# Side-chain replacements in an antibody against a PC4-domain protein

A lysine, flanked on its β-strand by a glutamate and an isoleucine, lies at the centre of the target site. The target is a Bacillota protein containing a transcriptional coactivator p15 (PC4) C-terminal domain, and the binder is an antibody Fv. All structures and binding effects here are computed, not measured.

Target sequence: MAEIKYEIIEKIAVLSEKGNWTKEFNKVSWNNRPAKFDLRDWNHEEGKMGKGVTLSDEEARILKEALDKTL

Starting antibody: VH: QVQLVQSGAEVKKPGSSVKVSCKASGGTSSINVIHWVRQAPGQGLEWMGIINIGSGEPYYNQRFKGRVTITADESTSTAYMELSSLRSEDTAVYYCARHKVLTRGGGELDVWGQGTLVTVSS VL: DIVMTQTPLSLSVTPGQPASISCRSSQSLVKKGLWTNLHWYLQKPGQSPQLLIYEVSKRFSGVPDRFSGSGSGTDFTLKISRVEAEDVGVYYCMQFRNLQATFGQGTKLEIK

Structure prediction before any mutation:
Amino acid sequence: MAEIKYEIIEKIAVLSEKGNWTKEFNKVSWNNRPAKFDLRDWNHEEGKMGKGVTLSDEEARILKEALDKTL
Amino acid sequence: QVQLVQSGAEVKKPGSSVKVSCKASGGTSSINVIHWVRQAPGQGLEWMGIINIGSGEPYYNQRFKGRVTITADESTSTAYMELSSLRSEDTAVYYCARHKVLTRGGGELDVWGQGTLVTVSS
Amino acid sequence: DIVMTQTPLSLSVTPGQPASISCRSSQSLVKKGLWTNLHWYLQKPGQSPQLLIYEVSKRFSGVPDRFSGSGSGTDFTLKISRVEAEDVGVYYCMQFRNLQATFGQGTKLEIK
């Protein structure tokens, strides 16, 4: 079974916690590729990654503006 | 158990370049993130930049932009820092240090190389 | 750039007495939901720096419990409850944010 390689280059924020799972916003390098913003659930006690999405710098900037206008 | 071993001391003339190596050994099969930090004689620590060895992607202190090139060779677990257009104020000990992976990118530097003295004099 | 300012720059302490070193950031490092990546290092004479405290208050493996860290907002403190001869050296705070790190100027600790 192929193992997905990832490295959390910078830990930025924990948005919420439920049980042993955290929803986090980090900068992550996937499979030795340049790091992107990553919004994802994690279980660090078990070393498991959950569902999430990556964001380019441009996508994150657009998201920031959208959130500023809505919140 | 992880060690960072740096290349030896160098004496350079103003206007030249220096390239310092930092080889990781004695630990896990991968060393993921290396920082470069320098210390001029009698001065404090100055952060220069980082590299993810796997991706080869560097990030620089903006004050060194244009003069510093940080690279890596994943196959040898070695990071390199090259400083160009050397001046006397670049005389310093240059350290590499490991960003601890198991702390999920907190940036704490738990393993340091022995340092490489670079002397710039005419 | 986040500037880290340490005080005092030099400290002379009688063995067995406490010591306190302050580190102030130019911007708040503490916000709800954000990690506070503020770390402390000791550089003993003639040696490379070594990690003491990470994430404000967590002691690194092998660091004696007489060392403690605290702080919030812009103000962070390293305390040594009882200074020993082996504690001599220069102490640095460091922050890491947006893939950038900044060190304080350092605080030299000497035995009186």

Numbering is sequential along each chain. Each mutant is compared with its parent, the best design so far, and its replacements carry forward only where stated.

## Light-chain Phe96 to Pro

Is light-chain Phe96 to Pro predicted to harm or help the complex? To harm it. In the parent, this CDR-L3 ring rests against target Glu10. The mutant cannot be placed reliably, so the cause is uncertain, but proline removes the aromatic surface and may distort the loop.

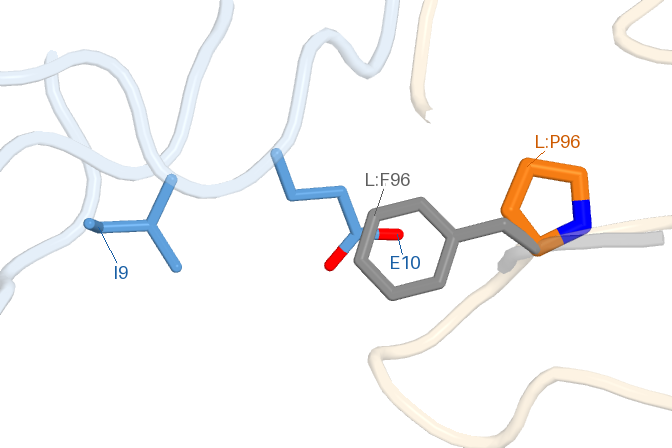
Light-chain Phe96 to Pro, with the old side chain gray, the new one orange, and target Ile9 and Glu10 blue. These views use one predicted model apiece and draw its polar contacts as dashes; a bond that most other predictions lack is treated as absent in the text.

## Heavy-chain Gly107 to Gln

Is the heavy-chain Gly107 to Gln mutant predicted to bind more strongly? Yes, and it becomes the parent. The CDR-H3 glycine has no lasting target contact, whereas glutamine lies against target Glu10 and Lys11. A long, neutral, polar side chain plausibly suits these oppositely charged neighbours. Heavy-chain Thr103 also gains contact with target Trp42, although light-chain Glu55 loses its salt bridge to target Lys11.

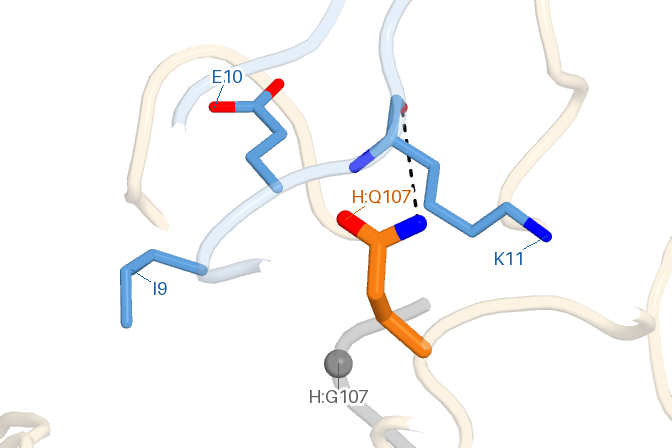
Heavy-chain Gly107 to Gln, with target Ile9, Glu10 and Lys11.

## Heavy-chain Gly54 to Ser

Would heavy-chain Gly54 to Ser make a stronger or weaker candidate? Weaker, by prediction. This CDR-H2 glycine just grazes target Asn32, and the mutant has no dependable pose. The loop may need glycine's small size or backbone freedom.

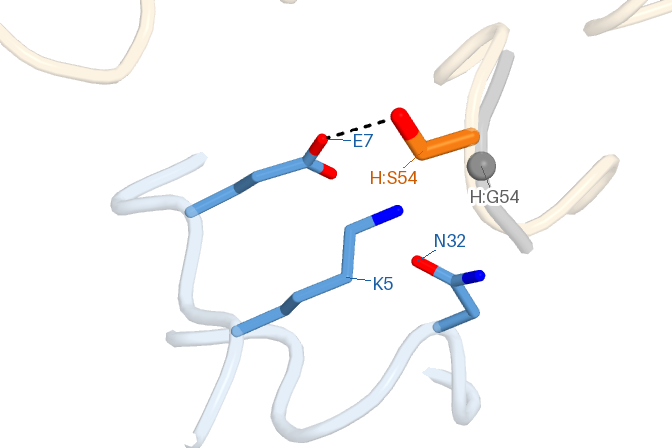
Heavy-chain Gly54 to Ser, with target Lys5, Glu7 and Asn32.

## Heavy-chain Tyr59 to Arg, light-chain Phe96 to His

Is the computed effect of heavy-chain Tyr59 to Arg with light-chain Phe96 to His on affinity positive, negative or null? Strongly negative. The CDR-H2 tyrosine brushes target Ile9 and Ala35, while the phenylalanine meets target Glu10. More polar side chains may fit these surfaces poorly, but the mutant's pose is uncertain and neither replacement is isolated.

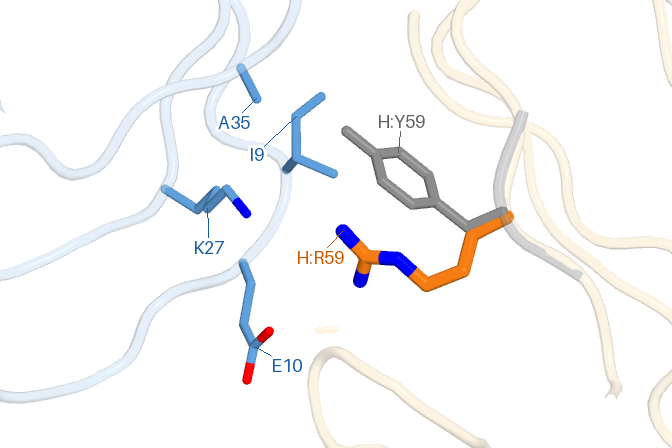
Heavy-chain Tyr59 to Arg, laid onto the parent's pose, with target Ile9, Glu10, Lys27 and Ala35.

## Heavy-chain Gly105 to Ala, light-chain Leu34 to Phe

Are heavy-chain Gly105 to Ala and light-chain Leu34 to Phe expected to strengthen binding? Yes, and both pass into the parent. In CDR-L1, leucine only skims target Ile12 and Ala13, while phenylalanine settles against them. In CDR-H3, alanine gives up glycine's backbone hydrogen bond to target Lys11.

Elsewhere, heavy-chain Val33 and His99 take over from Asn52 against target Ile9, and that histidine hydrogen-bonds to the backbone of target Ile8. Heavy-chain Gln107 loses its packing. Better coverage of hydrophobic surface may explain the gain, but the credit belongs to the pair.

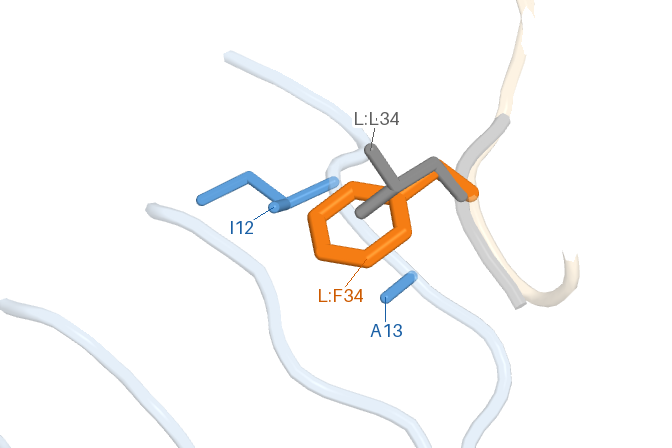
Light-chain Leu34 to Phe, with target Ile12 and Ala13.

## Heavy-chain Ser55 to Tyr, light-chain Glu55 to Trp

With heavy-chain Ser55 to Tyr and light-chain Glu55 to Trp, is the antibody predicted to bind more or less avidly? Far less avidly. The CDR-H2 serine nestles against target Asn32 and Arg33, and in this parent the CDR-L2 glutamate again pairs with target Lys11. No trustworthy pose emerges, though crowding and the lost charge are both plausible causes.

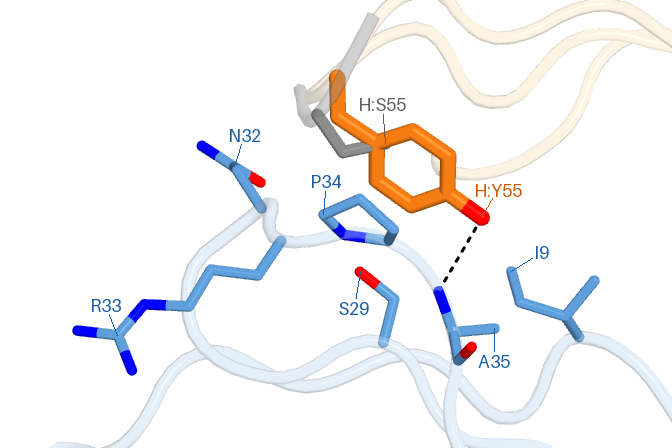
Heavy-chain Ser55 to Tyr, with target Ile9, Ser29 and Asn32 through Ala35.

## Heavy-chain Gly106 to Tyr, light-chain Asn37 to Asp

Are heavy-chain Gly106 to Tyr and light-chain Asn37 to Asp harmful or helpful to the modelled complex? Harmful. Tyrosine meets target Lys11 more fully than glycine does, but the CDR-L1 asparagine's hydrogen bond to that lysine's backbone disappears, perhaps because aspartate lacks the amide donor. Heavy-chain Thr103 also loses contacts with target Trp42 and His44. These losses may outweigh the added packing.

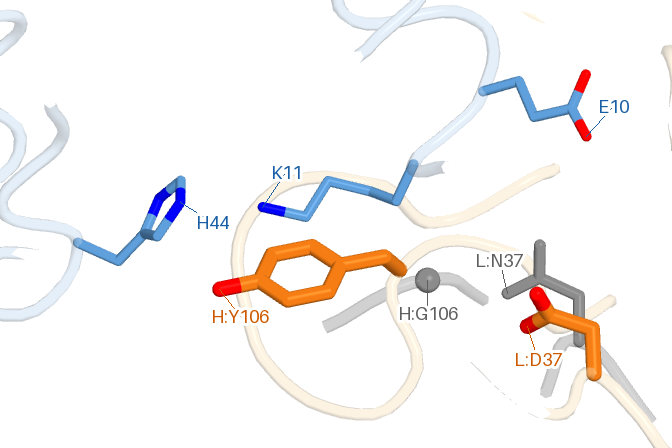
Heavy-chain Gly106 to Tyr and light-chain Asn37 to Asp, with target Glu10, Lys11 and His44.

## Light-chain Glu55 to Arg

Is the light-chain Glu55 to Arg mutant predicted to bind more strongly? No, much more weakly. Glutamate forms a salt bridge with target Lys11, whereas arginine finds no stable partner, so charge repulsion is a likely cause. Heavy-chain Gln107 regains its packing, but heavy-chain Val33 comes away from target Glu7 and Ile9.

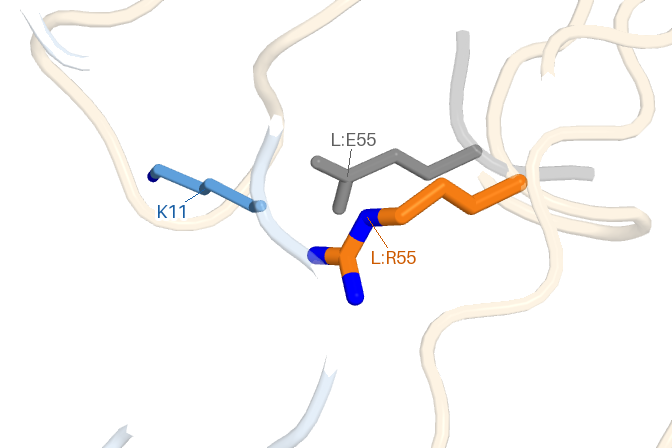
Light-chain Glu55 to Arg, with target Lys11.

## Heavy-chain Gly54 to Ser in the current parent

Would heavy-chain Gly54 to Ser make this parent a stronger or weaker candidate? Much weaker, the prediction says. Serine sits closer against target Asn32 than glycine does, but neighbouring heavy-chain Ser55 loses its own contact there. Heavy-chain Val33 leaves target Ile9, and heavy-chain Thr103 loses its hydrogen bond to target His44. Even this small addition seems to shift the wider fit.

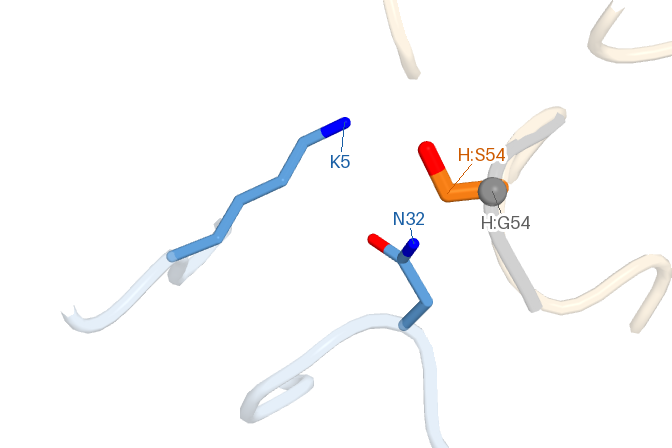
Heavy-chain Gly54 to Ser, with target Lys5 and Asn32.

## Heavy-chain Gly54 to His, light-chain Gly33 to Met

Do heavy-chain Gly54 to His and light-chain Gly33 to Met have a positive, negative or null effect on predicted affinity? A strongly negative one. The heavy-chain glycine borders target Asn32, and the CDR-L1 glycine bonds backbone to backbone with target Val14. Bulk could disturb either loop, but without a reliable pose the contacts cannot say which.

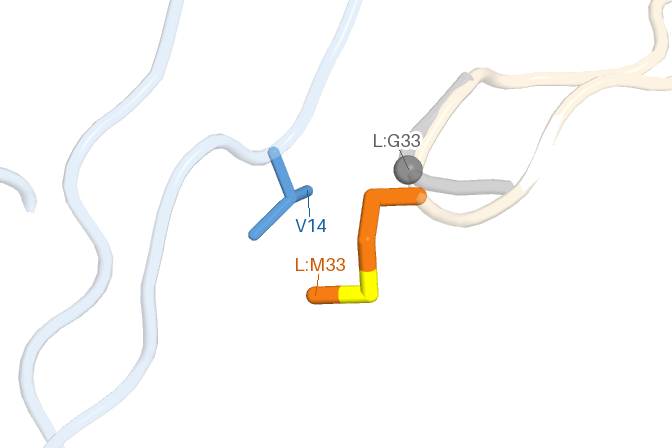
Light-chain Gly33 to Met, with target Val14.

## Light-chain Asn37 to Arg

Is light-chain Asn37 to Arg likely to strengthen binding? No, it is predicted to weaken it greatly. The hydrogen bond to the backbone of target Lys11 gives way to a glancing contact, and heavy-chain Val33 and His99 lose contacts along the same strand. Since aspartate also loses this bond, asparagine's short, neutral amide may be what fits here.

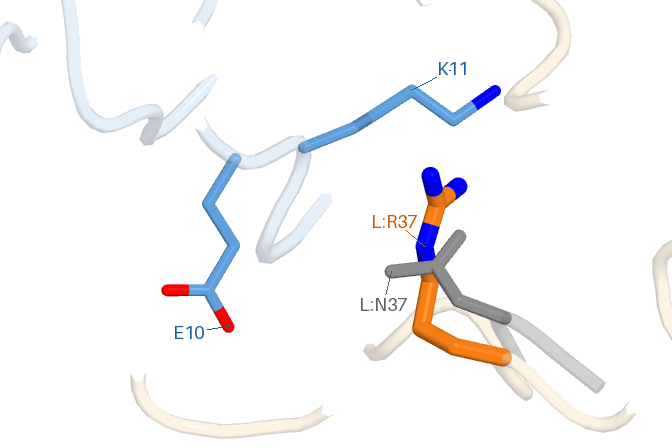
Light-chain Asn37 to Arg, with target Glu10 and Lys11.

## Heavy-chain Val33 to Leu and Ile50 to Val

Is a mutant with heavy-chain Val33 to Leu and Ile50 to Val expected to bind more or less avidly than the parent? Less avidly. In CDR-H1, leucine keeps valine's contact with target Ile9 but not with Glu7. In CDR-H2, shortening the isoleucine removes a faint contact with target Ile9. Both replacements stay hydrophobic, which suggests that shape matters, and new CDR-H3 hydrogen bonds to target Lys11 apparently do not compensate.

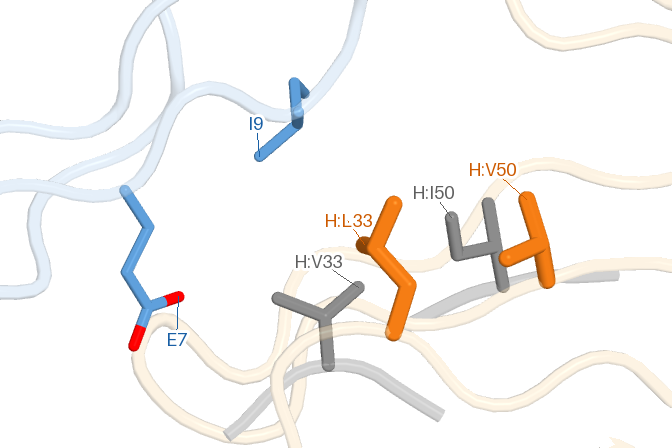
Heavy-chain Val33 to Leu and Ile50 to Val, with target Glu7 and Ile9.

## Heavy-chain Val101 to Glu, light-chain Asn98 to His

Are heavy-chain Val101 to Glu and light-chain Asn98 to His predicted to be harmful or helpful? Very harmful. The CDR-H3 valine rests on target Ile8 and Lys11, whereas glutamate only grazes target Glu7 and Ile8. In CDR-L3, histidine retains the backbone hydrogen bond to target Glu10. Trading hydrophobic packing for an acid beside another acid looks the likelier cause, though neither replacement is tested alone.

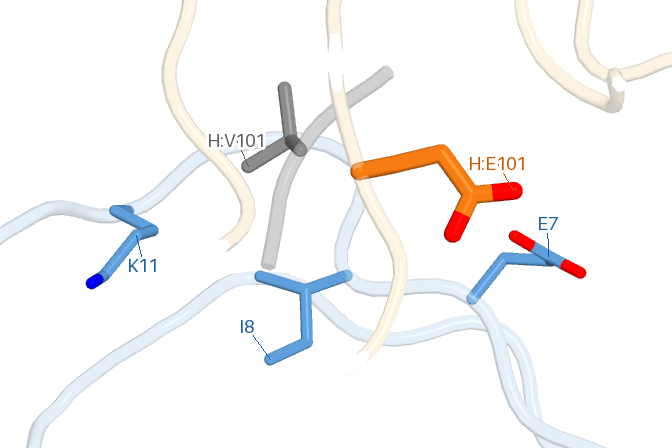
Heavy-chain Val101 to Glu, with target Glu7, Ile8 and Lys11.

## Heavy-chain Glu108 to Ile

Is the heavy-chain Glu108 to Ile mutant predicted to bind more strongly? Yes, and it becomes the parent. Neither side chain consistently touches the target, so direct contacts do not explain the gain. CDR-H3 may settle differently: the backbones of heavy-chain Ala105 and Gly54 gain hydrogen bonds to target Lys11 and Asn32 respectively, while heavy-chain His99 loses its bond to target Ile8.

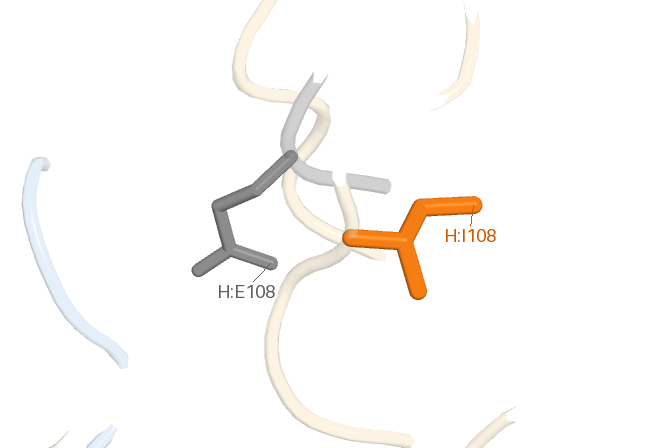
Heavy-chain Glu108 to Ile, with no target residue near enough to draw.

## Heavy-chain Gly106 to Gln, light-chain Phe34 to Ser

Would heavy-chain Gly106 to Gln with light-chain Phe34 to Ser make a stronger or weaker candidate? Far weaker, as modelled. Glutamine loses glycine's light contact with target Lys11. Serine hydrogen-bonds to the backbone of target Ile12, but the ring's packing against target Ile12 and Ala13 is gone, as is the backbone pairing of light-chain Trp35 with that isoleucine. This patch may prefer hydrophobic cover, although glutamine could share the blame.

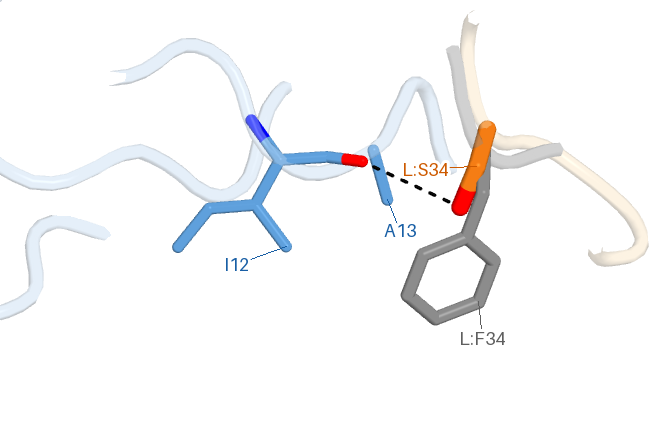
Light-chain Phe34 to Ser, with target Ile12 and Ala13.

## What the target wants from a binder

The best design combines heavy-chain Gly105 to Ala, Gly107 to Gln and Glu108 to Ile with light-chain Leu34 to Phe. It is predicted to bind far better than the start, with a confidently modelled interface.

Its sequence: VH: QVQLVQSGAEVKKPGSSVKVSCKASGGTSSINVIHWVRQAPGQGLEWMGIINIGSGEPYYNQRFKGRVTITADESTSTAYMELSSLRSEDTAVYYCARHKVLTRAGQILDVWGQGTLVTVSS VL: DIVMTQTPLSLSVTPGQPASISCRSSQSLVKKGFWTNLHWYLQKPGQSPQLLIYEVSKRFSGVPDRFSGSGSGTDFTLKISRVEAEDVGVYYCMQFRNLQATFGQGTKLEIK

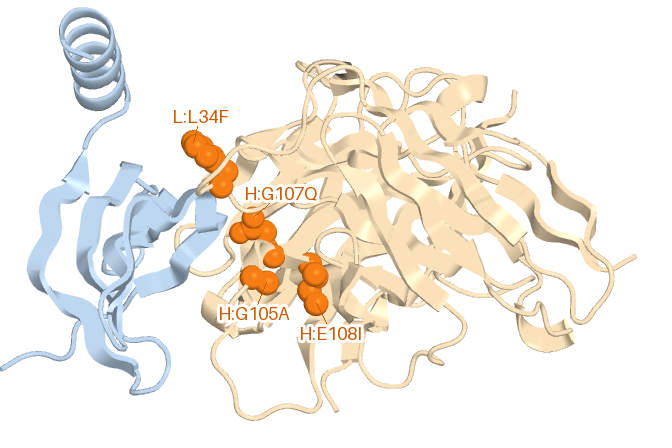
The final complex, with the target pale blue, the binder pale orange and side chains that differ from the start as orange spheres.

The predictions favor backbone hydrogen bonds and hydrophobic cover along the target strand from Glu7 to Val14. They favor aromatic rings at light-chain Phe34, Trp35 and Phe96, compact hydrophobic side chains at heavy-chain Val33 and Val101, and a neutral amide at heavy-chain Gln107. Just outside the interface, they prefer isoleucine to glutamate at heavy-chain position 108.

They also favor keeping heavy-chain Gly54 beside target Asn32, and keeping light-chain Asn37 and Glu55, although the bonds of these last two to target Lys11 do not persist in the final model. They argue against positive charge near that lysine and, less certainly, against an acid beside target Glu7 or added bulk at light-chain Gly33 and heavy-chain Ser55 and Gly106.